The target is a bacterial four helix bundle protein.

Target sequence: MSKLPYKELKIWQKAMTLAKEVYGVTQVFPETEKFGLINQLRRAAVSVPSNIAEGSQRTSDKDFFNFICIAKGSLAELETQIILSHTLRYMDDDTLKSILTESKRCNE

Starting nanobody sequence: QLQLVESGGGLVQAGGSMRLSCAASGTISGYLVGWHRQAPGKQRELVAKILVVTPTYDDSVKGRFTISRDNTKNTVYLQMNSLKVEDTAVYYCAARTPASGEFSYWGQGTQVTVSS

Backbone model:
């Protein structure tokens, strides 16, 4: 088995890309959101690849599937917070579309 | 105010390559950055943009142009390969926040001329 086998998983790679995008866009959110939406968005974004990696280290396919379900839940949480950020005018239409496209690629 | 300065333009033969650079006066981390171009008598058009890692390209340059950024150097690049005469234009570096809707920081532009 290769070292860190989850790094070869496409879903893990896509989730890492999404997390990087979330960290980037939240850098210019209002300072008043530092402990609010910025924190929540980054937390949800990190949770997605983290659960994929944890599931990949389990010995059964059922356990792996359960962790993938948890990751999909975190992705839905992230998508909700991204849409809220747009509603609050922290994110424009183009940026929203770009990040939601990346989120959909992770879900596939 | 973020200041952007382009460099690397000039004359190149069709089929050739050229790399444009855009130096920013401050941190560009968190900005959406891109390259626009304006040919004589034409409207300025977006060529490429990049948020953090994922680029978007105009269809006319896909597979030939590559946008990249180095946040530690506050620099944006445009690698242009397989250049065509129709790529002749003034190329502008631009930046905006994810919330602004429009590019609001612009460089002065650098001329790229592709000869047959």
């Amino acid at each position: 088995m290769s070292k860190l086998p989850y790094k070869e998983l496409k879903i893990w790679q896509k989730a890492m890309t999404l997390a990087k995008e979330v960290y980037g866009v939240t850098q210019v959110f209002p300072e008043t959101e530092k402990f609010g939406l910025i924190n929540q968005l980054r937390r949800a974004a990190v949770s997605v690849p983290s659960n994929i990696a944890e599931g990949s280290q389990r010995t059964s396919d059922k356990d792996f599937f359960n962790f993938i379900c948890i990751a999909k839940g975190s992705l839905a949480e992230l998508e909700t917070q991204i849409i809220l950020s747009h509603t609050l005018r922290y994110m424009d239409d183009d940026t929203l579309k770009s990040i939601l496209t990346e989120s959909k690629r992770c879900n596939e | 105010q973020l200041q952007l300065v382009e460099s690397g333009g000039g004359l190149v033969q069709a089929g050739g390559s050229m790399r444009l650079s855009c130096a920013a006066s401050g941190t560009i981390s968190g900005y959406l950055v891109g390259w626009h171009r304006q040919a004589p008598g034409k409207q300025r058009e977006l060529v490429a943009k990049i948020l953090v890692v994922t680029p978007t390209y105009d269809d006319s340059v896909k597979g030939r142009f590559t946008i990249s950024r180095d946040n530690t150097k506050n620099t944006v690049y445009l690698q242009m390969n397989s250049l065509k005469v129709e790529d002749t234009a003034v190329y502008y570096c631009a930046a905006r926040t994810p919330a602004s809707g429009e590019f609001s920081y612009w460089g002065q532009g650098t001329q790229v001329t592709v000869s047959s």

All structures and binding changes described here are computed predictions, not laboratory measurements.

The first trial puts alanine in place of Pro98 in the binder's CDR3, and the predicted interaction weakens. Proline rests against target Val25, Val28 and Thr95, while its backbone hydrogen-bonds to Asp92 and Thr95. The alanine variant cannot be placed reliably on the target, so lost ring packing is only a possible cause. The starting design remains the template, the best design so far.

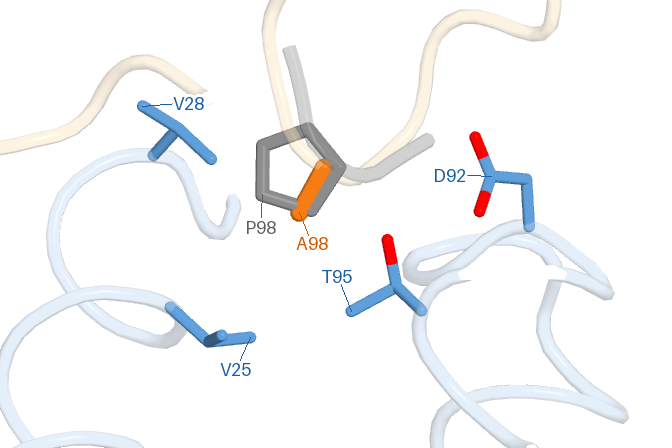
Alanine (orange) in place of Pro98 (gray), with target Val25, Val28, Asp92 and Thr95 (blue). Here and below, any dashes link polar atoms that lie close in one sampled model; a bond that most other predictions lack is treated as absent in the text.

Phenylalanine in place of Val52, in CDR2, is predicted to make a better binder than the template. The backbone hydrogen bond to target Glu21 stays, while side-chain packing shifts from Glu21 and Gly24 to Gly24 and Val25. Glycine leaves an open patch on a helix, which a broad ring may cover well. Binder Leu51 also trades target Val25 for Ser98, and binder Thr54 meets target Glu102. This variant becomes the template.

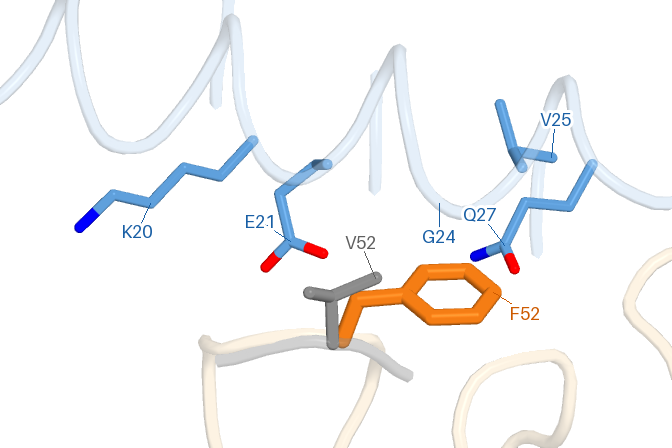
Phenylalanine in place of Val52, with target Glu21, Gly24 and Val25.

Arginine in place of Gly30, in CDR1, seems to help predicted binding. Both residues only graze target Gln27 and Val28, so the contacts at this stage do not explain the gain. Arg30 is carried forward.

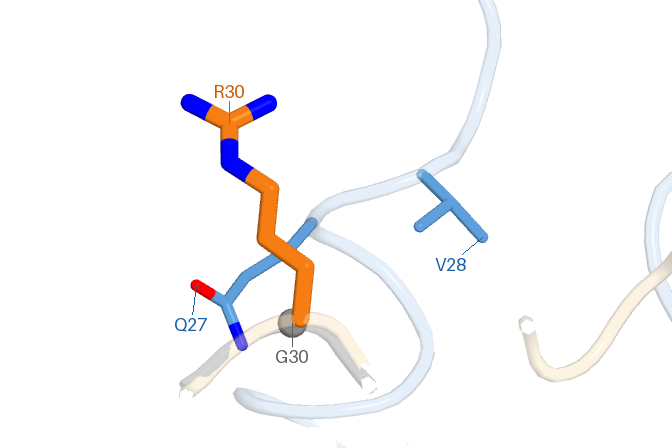
Arginine in place of Gly30, with target Gln27 and Val28.

With threonine in place of Pro98, the modelled binder probably binds about equally well. Threonine keeps the backbone bonds and the packing against target Val25 and Thr95, but not Val28. Binder Leu51 leaves target Ser98, and binder Ser100 and Gly101 lose their bonds to target Asp92, at no evident cost. The template keeps proline.

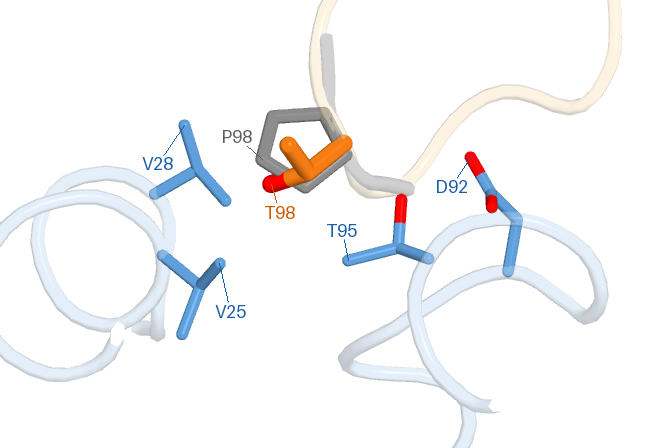
Threonine in place of Pro98, with target Val25, Val28, Asp92 and Thr95.

Adding isoleucine in place of Leu32, in CDR1, and lysine in place of Arg96, in CDR3, is expected to tighten binding. Isoleucine, like leucine, only brushes target Thr95, and lysine preserves the salt bridges to target Asp92 and Asp94. The contacts reveal no cause, and neither replacement can be credited alone. Both enter the template.

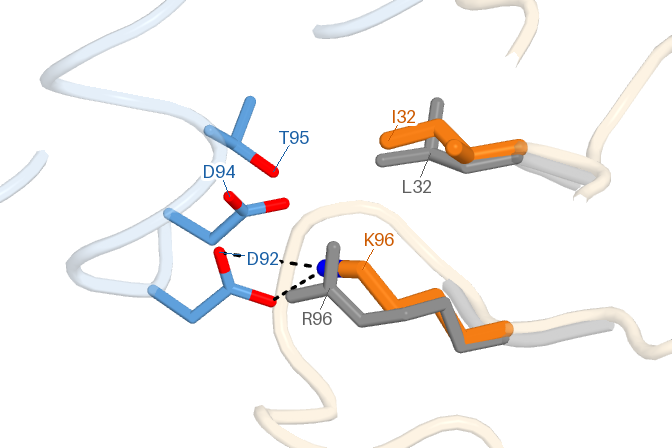
Isoleucine in place of Leu32 and lysine in place of Arg96, with target Asp92, Asp94 and Thr95.

Alanine in place of Pro98 is tried on this newer template, and modelling suggests that the binder retains its affinity. Contact with target Val28 goes, but packing against Val25 and Thr95 and the backbone bonds survive. The same replacement hurt the starting design, so tolerance can depend on the rest of the binder. Proline stays.

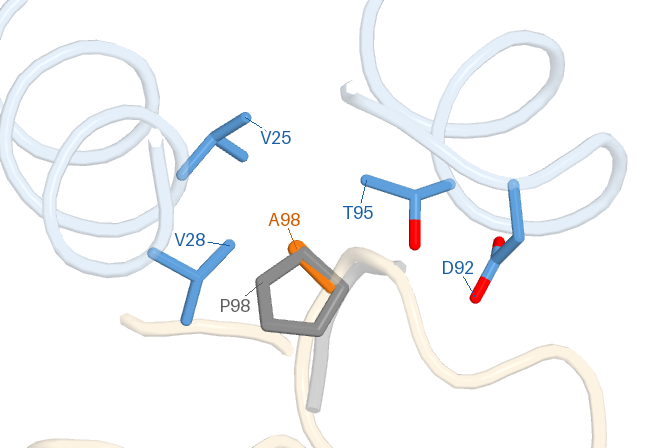
Alanine in place of Pro98, with target Val25, Val28, Asp92 and Thr95.

In the variant with leucine in place of Pro98, the computed interaction is weakened. Leucine keeps proline's contacts and also reaches target Phe29 and Met91. Despite some gains elsewhere, binder Ser100 and Gly101 lose their bonds to target Asp92, and binder Val53 leaves target Thr17. Threonine lost those same bonds harmlessly, so leucine's bulk may be disturbing the wider fit. The template is unchanged.

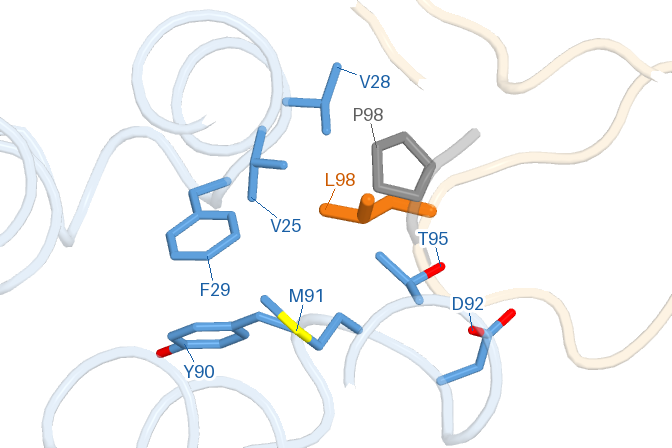
Leucine in place of Pro98, with target Val25, Val28, Phe29, Met91 and Thr95.

Glycine in place of Lys49, in CDR2, is predicted to leave a poorer binder. The salt bridge to target Asp94 disappears with the side chain, and binder Lys96 loses its own bridge to that aspartate. This acidic spot appears to need positive partners, and Lys49 is kept.

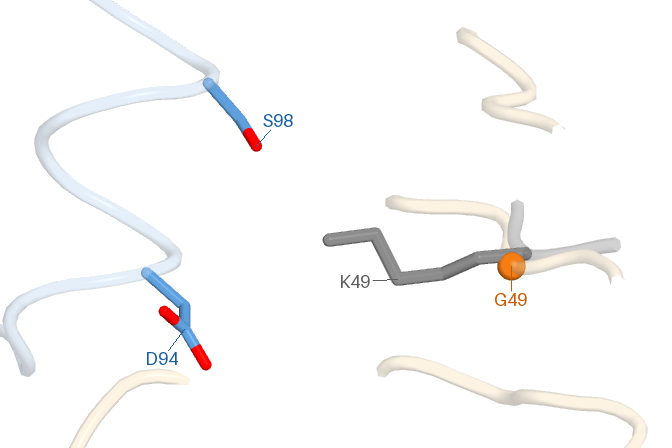
Glycine in place of Lys49, with target Asp94 and Ser98.

Leucine in place of Ala99, in CDR3, seems to hurt modelled binding. Alanine lightly touches target Val28, Tyr90, Met91 and Asp92, whereas leucine presses against Tyr90 and Met91 in a target loop. The contacts give no clear reason for the loss, but added packing evidently need not be a benefit. Alanine remains.

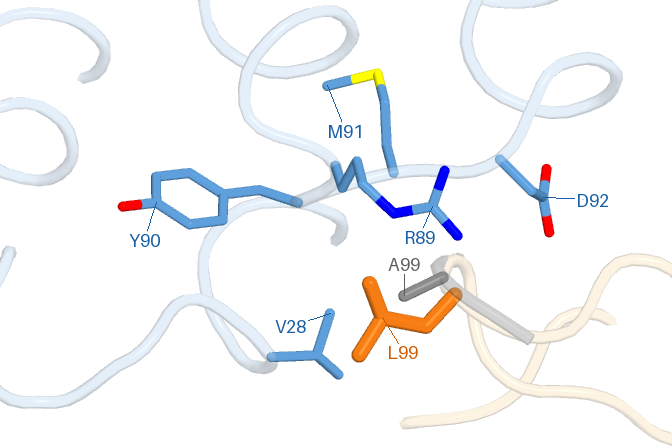
Leucine in place of Ala99, with target Val28, Tyr90, Met91 and Asp92.

With tyrosine in place of Leu51, in CDR2, and asparagine in place of Ser100, in CDR3, the modelled binder probably binds far worse. In the template, leucine lies against target Glu21 and Ser98, and the serine backbone bonds to target Asp92. The variant yields no dependable structure of the complex, and this trial cannot divide the blame. Neither replacement is kept.

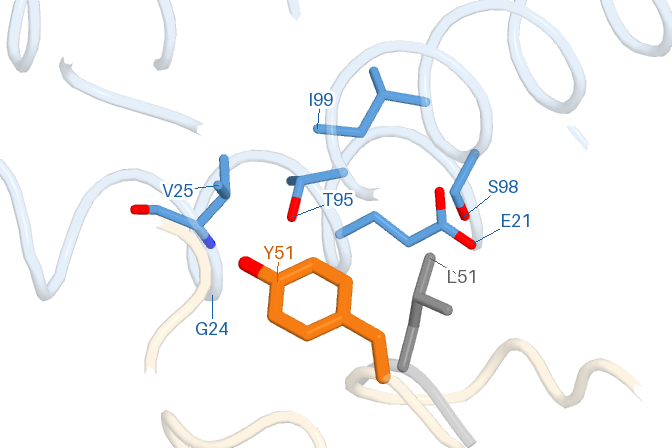
Tyrosine in place of Leu51, with target Glu21, Val25, Thr95 and Ser98.

Tryptophan in place of Leu51, on its own, is expected to make binding much weaker. Again the binder finds no trustworthy placement. Leucine sits between target Glu21 and Ser98, where a large aromatic ring may not fit, an inference that would also cover the tyrosine variant. The template keeps leucine.

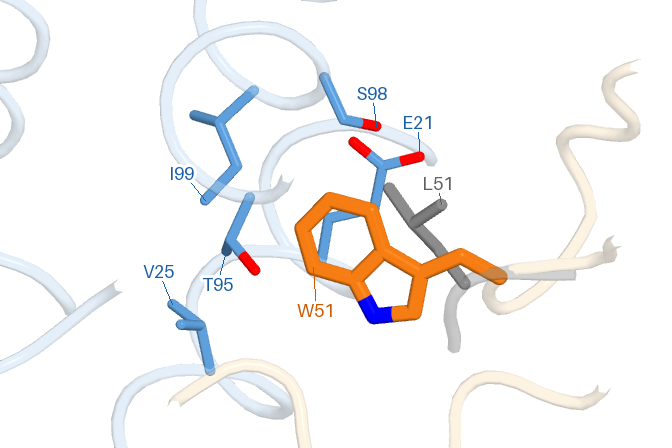
Tryptophan in place of Leu51, with target Glu21, Val25, Thr95 and Ser98.

With aspartate in place of Ser29, in CDR1, modelling suggests that the binder gains affinity. Either residue bonds to target Gln27 through its backbone, so the new carboxylate has no obvious partner. Binder Lys49 does gain a hydrogen bond to target Ser98, hinting at an indirect effect. Asp29 joins the template.

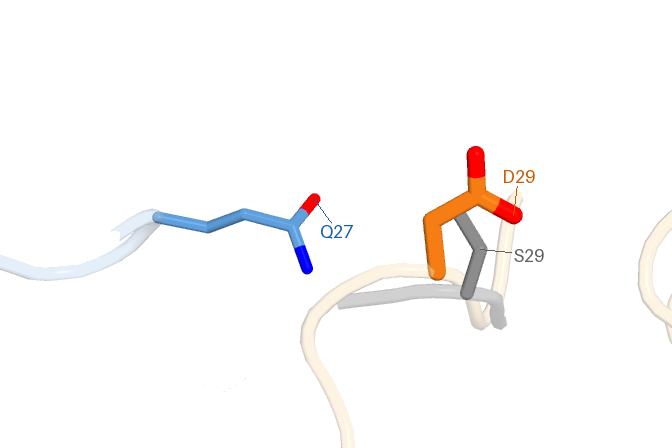
Aspartate in place of Ser29, with target Gln27.

In the variant with threonine in place of Gly101, in CDR3, the predicted interaction is weakened. Glycine's backbone bonds to target Asp92, which threonine merely skims. Binder Ser100 also loses its bond to target Asp92, Lys96 its bridge to target Asp94, and Lys49 its bond to target Ser98. Glycine may permit a loop shape that a branched residue resists, and it is retained.

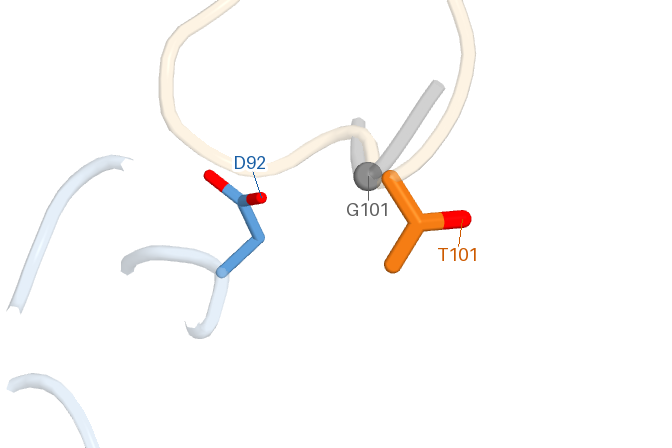
Threonine in place of Gly101, with target Asp92.

Glycine in place of Arg30 restores the starting residue and is predicted to give a poorer binder. In the current template, arginine hydrogen-bonds to the backbone of target Gln27 and lies against Gln27 and Val28, while glycine hardly reaches Gln27. These contacts may add to arginine's value, although its advantage appeared before they did. Arg30 stays.

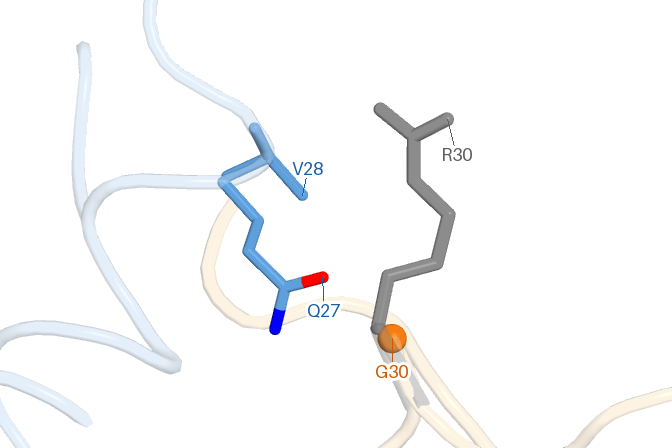
Glycine in place of Arg30, with target Gln27 and Val28.

Serine in place of Ile32 seems to hurt computed binding greatly. Isoleucine's faint contact with target Thr95 vanishes, which looks too small a loss to explain the result. Binder Lys49 and Leu51 also lose target Ser98, with Leu51 moving onto target Thr95. A hydrophobic residue at position 32 may therefore support the binder's own contact residues. Isoleucine is kept.

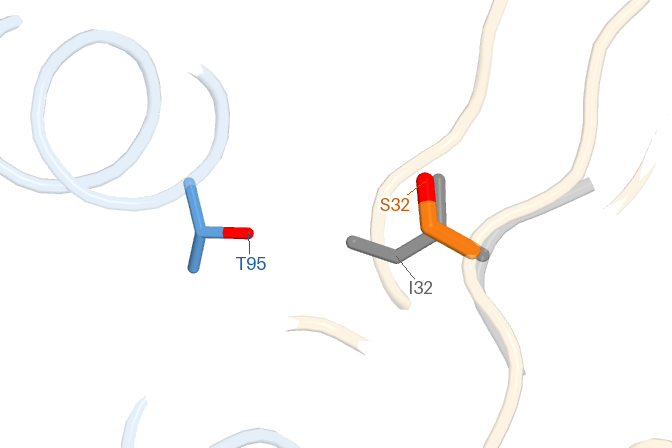
Serine in place of Ile32, with target Thr95.

With threonine in place of Asp29 and serine in place of Ile32, the modelled binder probably binds far worse. Threonine maintains the backbone bond to target Gln27, but binder Lys49 and Leu51 again leave target Ser98, and binder Thr54 leaves target Glu102. Ser32 alone caused a large drop and could account for this one, leaving threonine's effect unknown. Both are discarded.

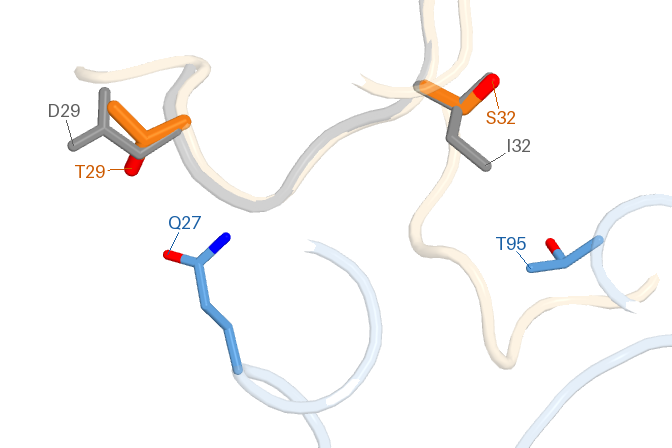
Threonine in place of Asp29 and serine in place of Ile32, with target Gln27 and Thr95.

Putting valine back in place of Phe52 is expected to make binding much weaker. Packing retreats from target Gly24 and Val25 to Glu21 and Gly24. Binder Asp29 loses its bond to target Gln27, and binder Leu51 shifts from target Ser98 to Ile99. The ring may thus help seat its neighbours, and it stays in the template.

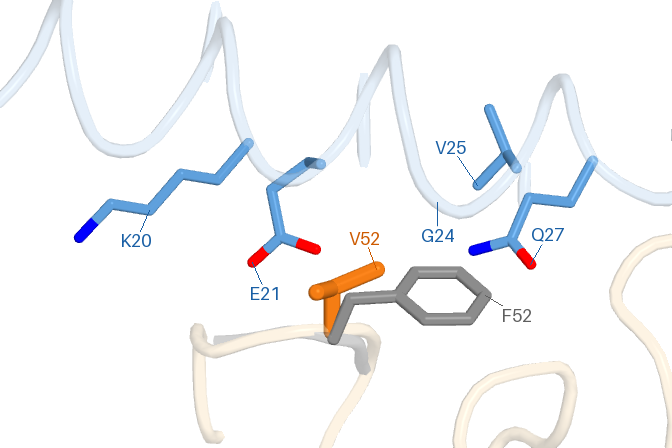
Valine in place of Phe52, with target Glu21, Gly24, Val25 and Gln27.

With methionine in place of Phe52, modelling suggests that the binder loses affinity. Like valine, methionine touches target Glu21 and Gly24 but misses Val25, and binder Asp29 and Arg30 lose their hydrogen bonds to target Gln27. The drop is smaller than with valine, so a long, flexible side chain may partly substitute for the ring. Phenylalanine remains.

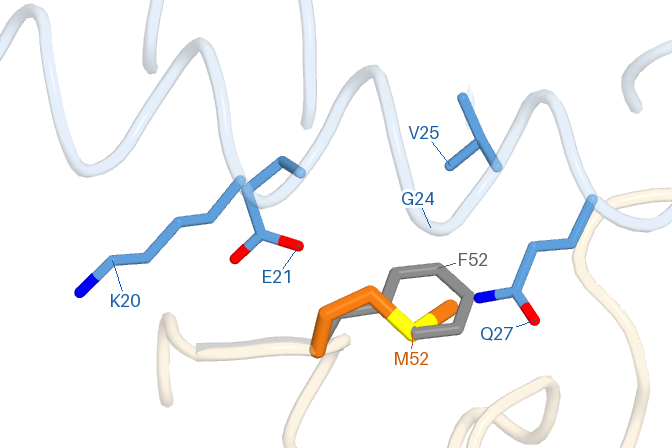
Methionine in place of Phe52, with target Glu21, Gly24, Val25 and Gln27.

The best design overall carries Asp29, Arg30, Ile32, Phe52 and Lys96. It is predicted to bind far better than the starting nanobody, with a confidently modelled interface.

Final sequence: QLQLVESGGGLVQAGGSMRLSCAASGTIDRYIVGWHRQAPGKQRELVAKILFVTPTYDDSVKGRFTISRDNTKNTVYLQMNSLKVEDTAVYYCAAKTPASGEFSYWGQGTQVTVSS

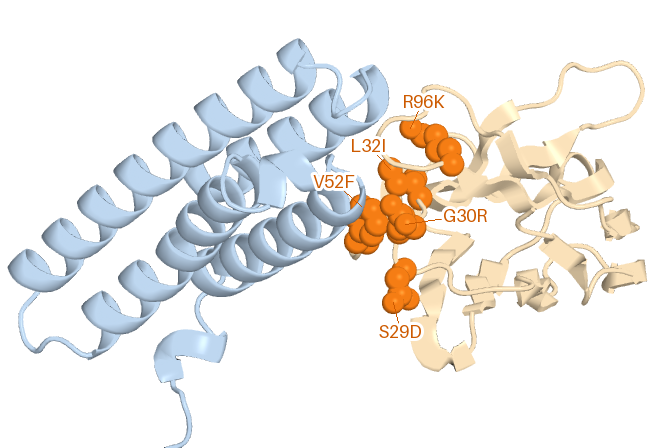
The final complex, with the target pale blue, the binder pale orange and the changed side chains as orange spheres.

Against this target, the predictions favor a CDR2 that fits closely along the helix bearing Glu21. Binder position 52 does best with phenylalanine over target Gly24 and Val25, beside a leucine at 51, while the backbone of binder residues 52 to 54 hydrogen-bonds to target Glu21. Positive side chains at binder positions 49 and 96 suit the acidic patch formed by target Asp92 and Asp94. In CDR3, a compact residue at 98 fits against target Val25 and Thr95, and glycine at 101 preserves backbone bonding to target Asp92. In CDR1, the predictions favor aspartate at 29 and arginine at 30 near target Gln27, with a hydrophobic residue at 32.

The binder replacements they disfavor are large aromatics at 51, leucine at 98 or 99, threonine at 101, glycine at 30 or 49, valine or methionine at 52, and serine at 32, even though that last position scarcely meets the target.